What Makes a Better Minibinder for a Putative DNA-Binding Protein

The target is a putative DNA-binding protein from Alphaportoglobovirus, possibly one domain of it: MVGVLQFFNPESFVLTYIVKYEGLPVTEIFKKLNEEVKMDFSEFNEIIQLLIQQGFVSIRDDAKLFITDDGEKRDFALYLQVAVALYLRLMKNERL
The first template, a minibinder of 80 residues: MTAQERADEKVREVQRRMLANPASDEAAVEALLDEFEAALTHEEKLRFLLEMIERGVRLGVPIPGDPEAMIRRLRELLAQ

The predicted pose of the binder on its target:
């Protein structure tokens, strides 16, 4: 279980919201995210720039955010970490 | 809502809560997984996991451990 925590960070959190709300403007995605987590807009923008630099996210002229193929795979990999943690938990219980 | 859609929504909720609180410890993660397990039958959980791990393999996404062994084990459990 401890190993799962090392994959969860603000960058991953923002990526997940961009995947969910793909095609919305930066400000709208920020509003959605800020309903669940307190993050200021400056911090959010810094993370957006990092995700773009890493090739996971693209931004169009109208400030709308889109996920790249690499970004989609990255997001699924994060999601899968939770699934693997659940698998290990279930396998432990099955071997009573 | 289908069992698969419920499972996906619950796993995404666990992911979001862990990400929203990066200081979460192992006990907090275990509590979130308890919520997930309460929402689904044993068979529904196994089918969900099998689909997700198989999809990860097909997409070439790195999976911790031995995904082929996980798939084999899940298929064995579902055949019981």
């Amino acid at each position: 279980m401890v190993g799962v925590l090392q994959f969860f960070n603000p960058e991953s959190f923002v990526l997940t919201y961009i995947v969910k709300y793909e095609g919305l403007p930066v400000t709208e995605i920020f509003k959605k995210l800020n309903e669940e987590v307190k993050m200021d807009f400056s911090e959010f923008n810094e993370i957006i720039q990092l995700l773009i630099q890493q090739g996971f996210v693209s931004i169009r002229d109208d400030a709308k955010l889109f996920i790249t193929d690499d970004g989609e795979k990255r997001d699924f990999a994060l999601y899968l970490q939770v699934a693997v943690a659940l698998y290990l938990r279930l396998m432990k219980n099955e071997r009573l | 809502m289908t069992a698969q859609e419920r499972a996906d929504e619950k796993v995404r909720e666990v992911q979001r809560r862990m990400l929203a609180n990066p200081a979460s410890d192992e006990a907090a993660v275990e509590a979130l997984l308890d919520e997930f397990e309460a929402a689904l039958t044993h068979e529904e959980k196994l089918r969900f996991l099998l689909e997700m791990i198989e999809r990860g393999v097909r997409l070439g996404v790195p999976i911790p451990g031995d995904p082929e062994a996980m798939i084999r084990r899940l298929r064995e459990l579902l055949a019981q």
Structures and effects alike are worked out by computer from modelled interfaces, not measured by experiment.

Problem: A candidate carries L33P and D34K in the binder's helix 2, with M52R and R55G in helix 3. In the template, L33 packs against target M1, A85, L86 and R89, and D34 forms a salt bridge with target R89. M52 lies on target F76, Y79 and A83, and R55 on F76. What happens to binding?

Solution: The set is predicted to be deleterious, and the template stays. The model cannot place these side chains reliably. One likely factor is D34K, which sets a positive charge where a negative one had paired with target R89.

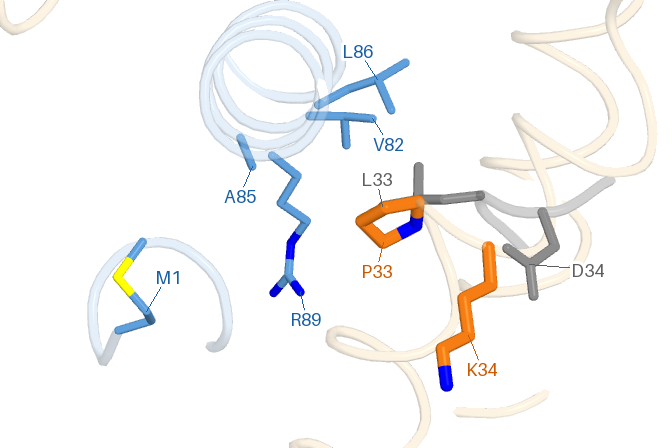
The mutations L33P and D34K near target M1, V82, A85, L86 and R89, with the old side chains gray, the new ones orange and the target's residues blue. Each close-up shows one of several predicted models, with close polar atoms joined by dashes; the text counts only contacts that most of the models share.

Problem: Next come A20M in helix 1 and F48L in helix 3. A20 only grazes target V37, and F48 has no lasting contact with the target. Does a longer side chain at position 20 pay off?

Solution: The pair is predicted to be about neutral, so the template is unchanged. M20 does reach target P10, F13 and V37, while L48 still touches nothing steadily. Elsewhere, binder M18 loses target F8 and M52 loses F76, so the new apolar contacts may simply be offset.

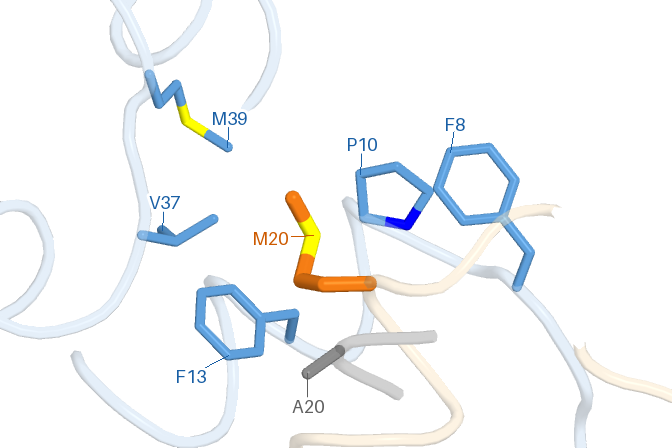
The mutation A20M with target F8, P10, F13, V37 and M39.

Problem: L19M is in helix 1 and I53L in helix 3. L19 packs on target N9 and F13; I53 makes only slight contact with target L80. Is methionine a fair stand-in for leucine here?

Solution: By the model, this candidate is no more and no less likely to bind, and the template holds. M19 rests on target P10, F13 and V37, and L53 lightly meets L80 and V84. Each mutation trades one apolar side chain for another, which probably explains the small effect.

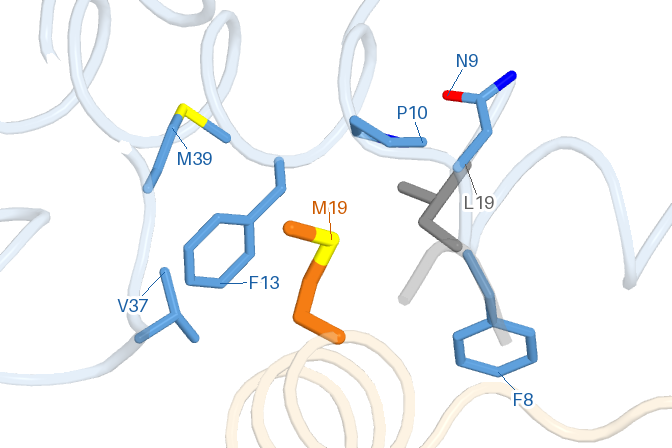
The mutation L19M near target F8, N9, P10, F13, V37 and M39, with the old binder laid onto the new pose.

Problem: Four mutations arrive together: Q15S and R16Y in helix 1, H42K and G56V in helix 3. Q15 packs on target F8. R16 packs on target F13 and E36 and has a salt bridge with E36. H42 lies close to target E94, and G56 to F76 and L80, without firm contact. Can the interface absorb all four?

Solution: The candidate is predicted to destabilize the complex, and the template survives. No dependable position emerges for the new side chains. R16Y removes a positive charge that had faced the acidic E36, a plausible part of the loss, though the four are not separated.

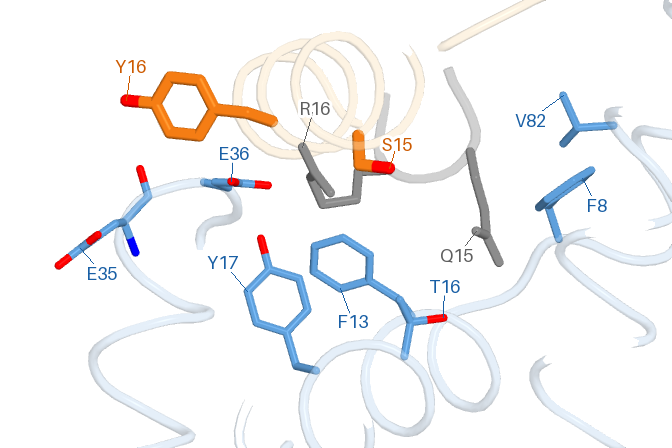
The mutations Q15S and R16Y near target F8, F13, T16, Y17, E35, E36 and V82, with the variant laid onto the earlier design's pose.

Problem: This candidate has L19Q in helix 1, L33E and F36I in helix 2, and G56L in helix 3. L19 sits on target N9 and F13, L33 on M1, A85, L86 and R89, and F36 on L86. G56 is merely near F76 and L80. How much does polarity matter at 19 and 33?

Solution: The combination is expected to hurt binding badly, and it is set aside. The modelled pose is too uncertain to show new contacts. L19Q and L33E put polar or charged groups against largely apolar target surface, which likely contributes.

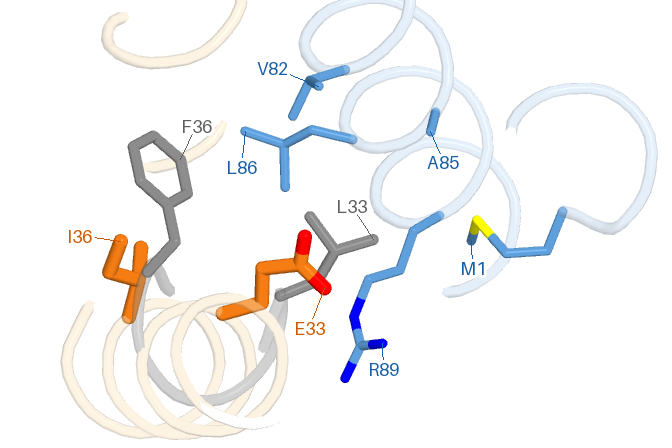
The mutations L33E and F36I near target M1, V82, A85, L86 and R89, with the variant laid onto the earlier design's pose.

Problem: Now V11R in helix 1, E37K in helix 2, P62E in a loop and M70L in helix 4. V11 packs on target Y79 and V82. E37 packs on target L86 and forms a salt bridge with R89. P62 has no steady contact, and M70 packs on Y87. What do the new charges do?

Solution: The candidate is less likely to bind, by the model, so the template does not move. Its contacts cannot be read with confidence. E37K probably matters, since it turns an attraction to target R89 into a repulsion, but its share is not isolated.

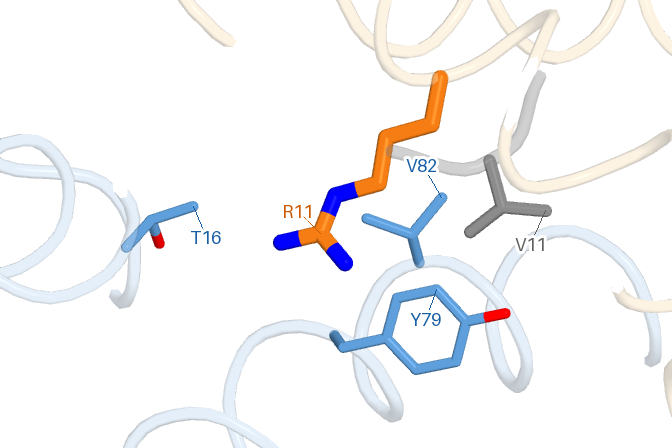
The mutation V11R near target T16, Y79 and V82, with the variant laid onto the earlier design's pose.

Problem: D8R changes the start of helix 1, and P64L a loop. D8 hydrogen-bonds to target Y79 and packs on it; P64 lightly touches target Q81 and V84. Must position 8 stay acidic?

Solution: Apparently not, as the prediction is close to neutral; the template remains. R8 loses the hydrogen bond but still packs on Y79, while L64 finds no steady partner. The salt bridge from binder R12 to target D75 also disappears. The packing kept on Y79 may cushion these losses.

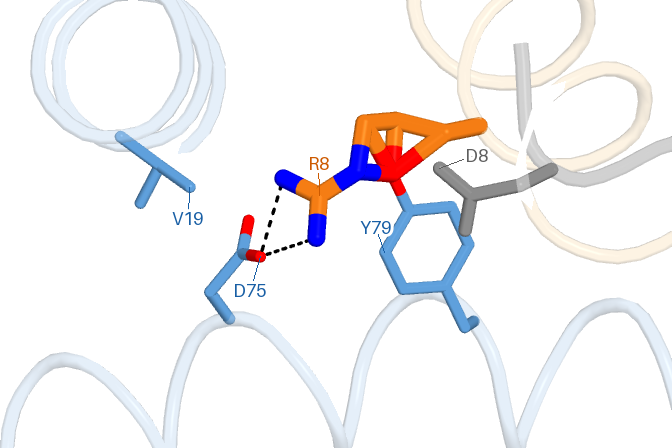
The mutation D8R near target V19, D75 and Y79, with the old binder laid onto the new pose.

Problem: R12W is in helix 1, M52D and G56K in helix 3, and L74D in helix 4. R12 has a salt bridge with target D75 and packs on Y79. M52 covers target F76, Y79 and A83, G56 just brushes F76 and L80, and L74 packs on Y87. Will the complex tolerate this?

Solution: Strongly deleterious is the prediction, and the template is kept. The model settles on no trustworthy arrangement. M52D and L74D bring negative charge to places that had met mostly apolar or aromatic target surface, a likely cost.

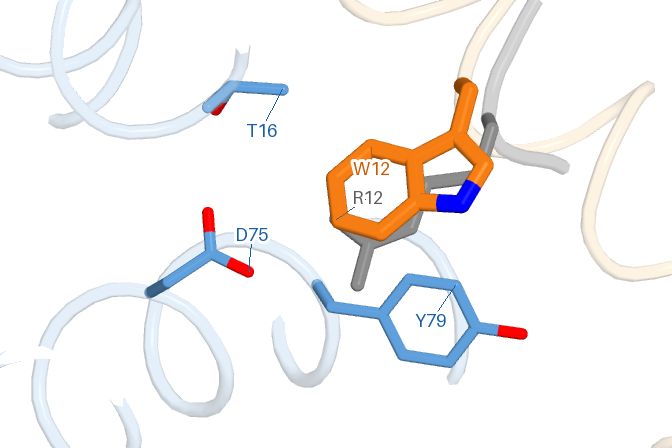
The mutation R12W near target T16, D75 and Y79.

Problem: E26R sits in helix 2 and R73V in helix 4. E26 packs on target M1, and R73 comes near Y87 and M91 without settling on either. Is there anything to gain at these edges?

Solution: Little changes: the candidate is predicted to be roughly neutral and is not adopted. R26 has no steady contact, whereas V73 packs on target M91, as suits an apolar side chain. Against that, binder L77 lets go of M91 and R12 loses its salt bridge with D75.

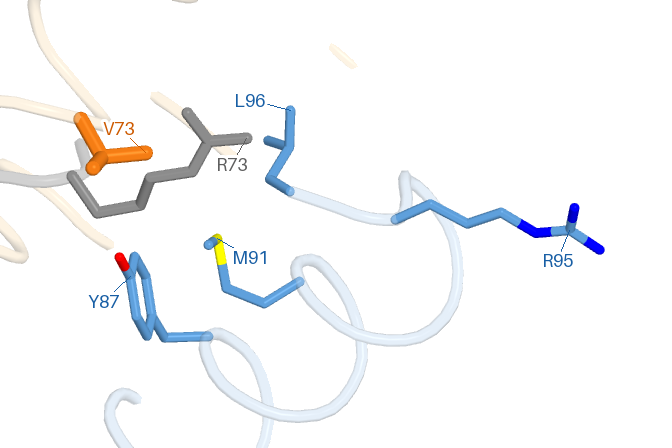
The mutation R73V near target Y87, M91, R95 and L96.

Problem: L19M returns in helix 1, this time with M52F in helix 3. L19 touches target N9 and F13, and M52 touches F76, Y79 and A83. Does an aromatic ring belong at position 52?

Solution: The pair is predicted to be deleterious, leaving the template in place. M19 packs on target P10 and F13; F52 keeps F76 and Y79 but gives up A83. Since L19M is near neutral alongside I53L, suspicion falls on M52F, though the contacts do not fully explain the drop.

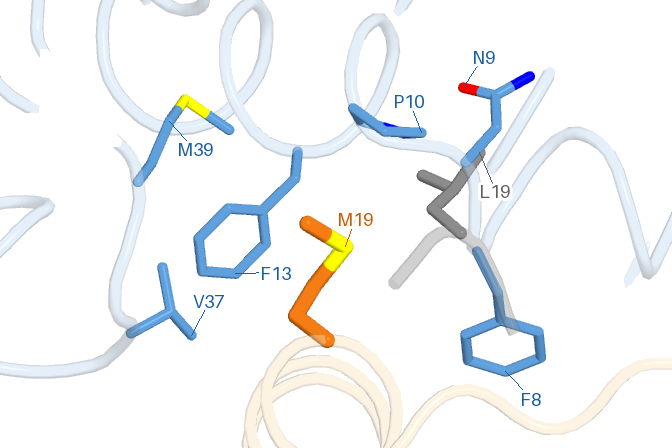
The mutation L19M near target F8, N9, P10, F13, V37 and M39, with the old binder laid onto the new pose.

Problem: Helix 1 takes R12W and Q15T, and helix 2 takes L33R and E37Y. R12 pairs with target D75 and packs on Y79, and Q15 packs on F8. L33 covers M1, A85, L86 and R89, while E37 packs on L86 and pairs with R89. What follows from redrawing both helices?

Solution: The model expects this to hurt, and the template carries on. Where the new side chains go is unclear. L33R adds positive charge beside target R89 just as E37Y removes a negative one, a likely strain.

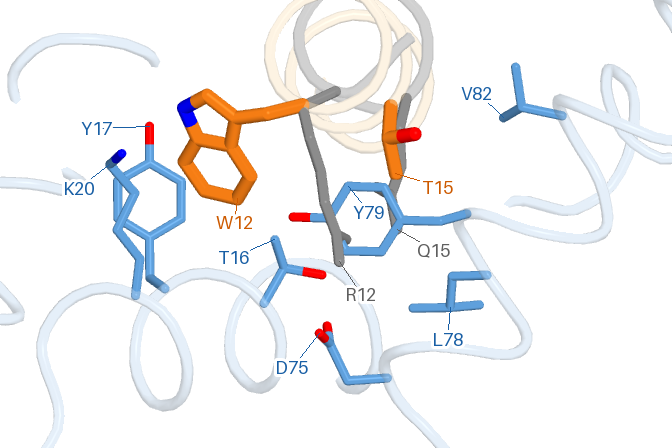
The mutations R12W and Q15T near target T16, Y17, K20, D75, L78, Y79 and V82.

Problem: M18L and L19I lie in helix 1, S24V in a loop and L74I in helix 4. M18 packs on target F8, L19 on N9 and F13, and L74 on Y87; S24 has no steady contact. Do these subtle changes of shape count?

Solution: Hardly, since the prediction is about neutral and the template stands. L18 keeps target F8, I19 packs on F8, S12 and F13, V24 picks up L5, and I74 keeps Y87. Three of the four swap one apolar side chain for another, so the surface keeps its character.

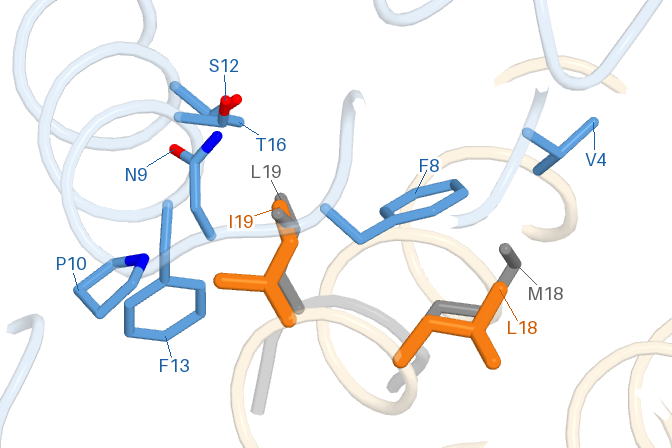
The mutations M18L and L19I near target V4, F8, N9, P10, S12, F13 and T16.

Problem: Consider Q15R in helix 1, M52F in helix 3, I63F in a loop and L74F in helix 4. Q15 packs on target F8, M52 on F76, Y79 and A83, I63 on L80, and L74 on Y87. Do larger side chains bring more binding?

Solution: Not here: the candidate is predicted to be deleterious, and the template is retained. Yet R15 gains many contacts, including hydrogen bonds to target T16 and Y79 and to the backbone of F7 and S12. F52 packs on F76, Y79, L80 and A83, F74 keeps Y87, and F63 loses L80. Binder R12 swaps its salt bridge with D75 for a position near K20, where like charges may repel.

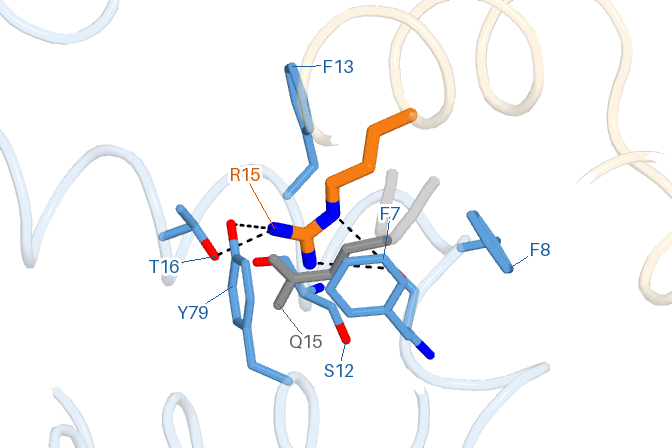
The mutation Q15R near target F7, F8, S12, F13, T16 and Y79, with the old binder laid onto the new pose.

Problem: V11F in helix 1 is joined by M52Q in helix 3. V11 packs on target Y79 and V82; M52 packs on F76, Y79 and A83. What does this exchange of sizes and polarities do?

Solution: It is predicted to be beneficial, and the candidate becomes the new template. F11 packs on target Y79, V82, A83 and L86, while Q52 keeps only Y79. The larger apolar ring at 11 probably helps, but the two mutations are not tested apart.

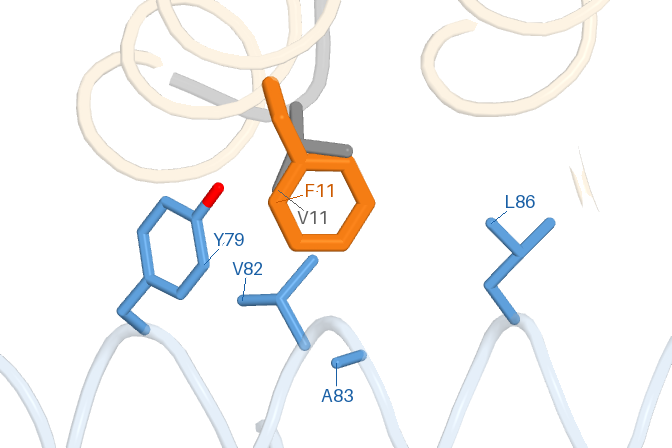
The mutation V11F near target Y79, V82, A83 and L86.

Problem: On this new template come M18Y and L19F in helix 1, with E30D and L33F in helix 2. M18 packs on target V82, and L19 on F8, S12 and F13. E30 packs on M1 and has a salt bridge and a backbone hydrogen bond to R89. L33 packs on M1, L86 and R89. Is there room for three more rings?

Solution: The set is predicted to stabilize the complex, and it becomes the template. Y18 keeps target V82, F19 packs on S12, F13, L78 and V82, and F33 on V82, A85, L86 and R89. D30 keeps its salt bridge with R89. Wider aromatic packing is the likely source, with no single mutation credited.

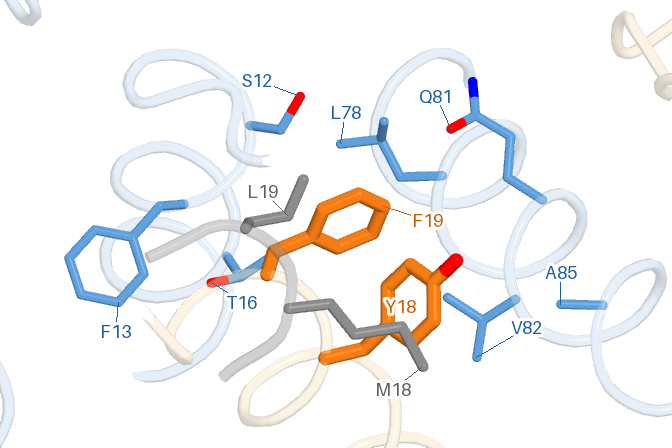
The mutations M18Y and L19F near target S12, F13, T16, L78, Q81, V82 and A85.

Problem: F19A now shortens a side chain in helix 1, and A23L lengthens one in the loop after it. F19 packs on target S12, F13, L78 and V82; A23 barely meets V4. How much rests on the ring at 19?

Solution: A great deal, perhaps, because the candidate is far less likely to bind, by the model, and the template is kept. A19 touches only target F8 and F13, and L23 has no steady contact. Binder E13 also loses its salt bridge with K20. The small alanine plausibly leaves apolar surface uncovered.

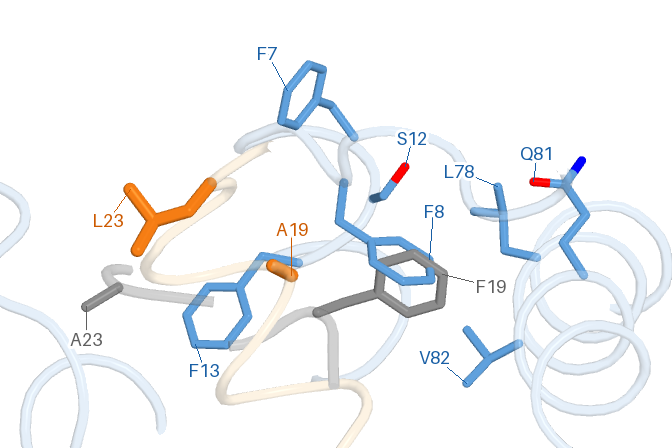
The mutations F19A and A23L near target F7, F8, S12, F13, L78, Q81 and V82.

Problem: F11Y in helix 1 adds a hydroxyl, and F48W in helix 3 a larger ring. F11 packs on target Y79, V82 and A83, and F48 on Y79. Do these aromatic swaps come free?

Solution: They are predicted to be strongly deleterious, so the template is not replaced. Y11 keeps Y79 and V82 but loses A83. W48 gains a hydrogen bond to Y79 and packs on it, A83 and L86. Binder E13 loses its salt bridge with K20, and Q15 its hydrogen bond to the backbone of D75. Those lost polar links may matter, though the contacts do not settle which mutation is to blame.

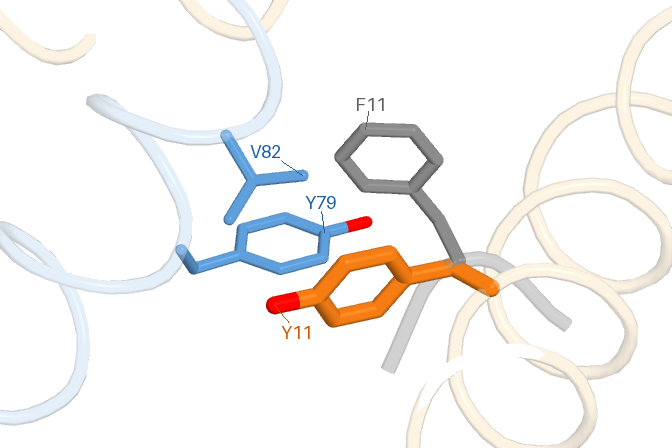
The mutation F11Y near target Y79 and V82, with the old binder laid onto the new pose.

The best design overall is therefore the last template, carrying V11F, M18Y, L19F, E30D, L33F and M52Q, and it is predicted to be far better than the start: MTAQERADEKFREVQRRYFANPASDEAAVDALFDEFEAALTHEEKLRFLLEQIERGVRLGVPIPGDPEAMIRRLRELLAQ

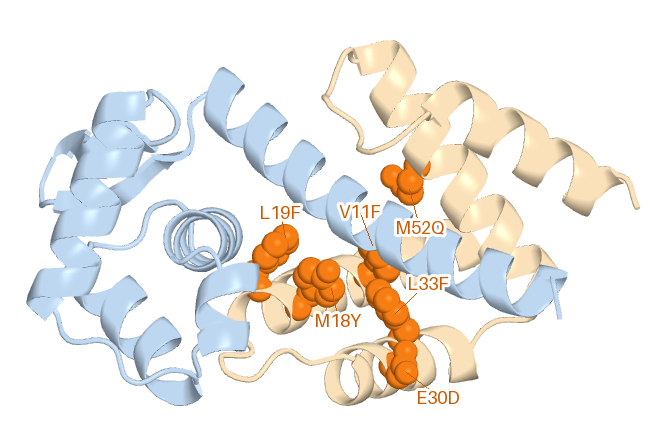
The whole final complex, with the target pale blue, the binder pale orange and the side chains that differ from the start shown as orange spheres.

What does this target want from a binder? The predictions favor broad apolar side chains along helices 1 and 2. Phenylalanine at 11, 19 and 33 covers target F13, L78, Y79, V82, A83, A85 and L86. At 19, leucine, isoleucine and methionine look interchangeable, whereas glutamine and alanine appear only in candidates that fall far behind. At 33, proline, glutamate and arginine all occur in losing sets. Around target R89, the predictions favor acids at 30, 34 and 37; lysine at 34 or 37 is best avoided, though never tested alone. In helix 1, E13 facing target K20, R16 facing E36 and Q15 near D75 seem worth keeping. Position 52 does well with glutamine beside F11, while phenylalanine, arginine and aspartate there come only with losses. Position 8 looks more forgiving. Above all, more contacts do not guarantee a better prediction, and most of these lessons come from mutations made together, so they remain tentative.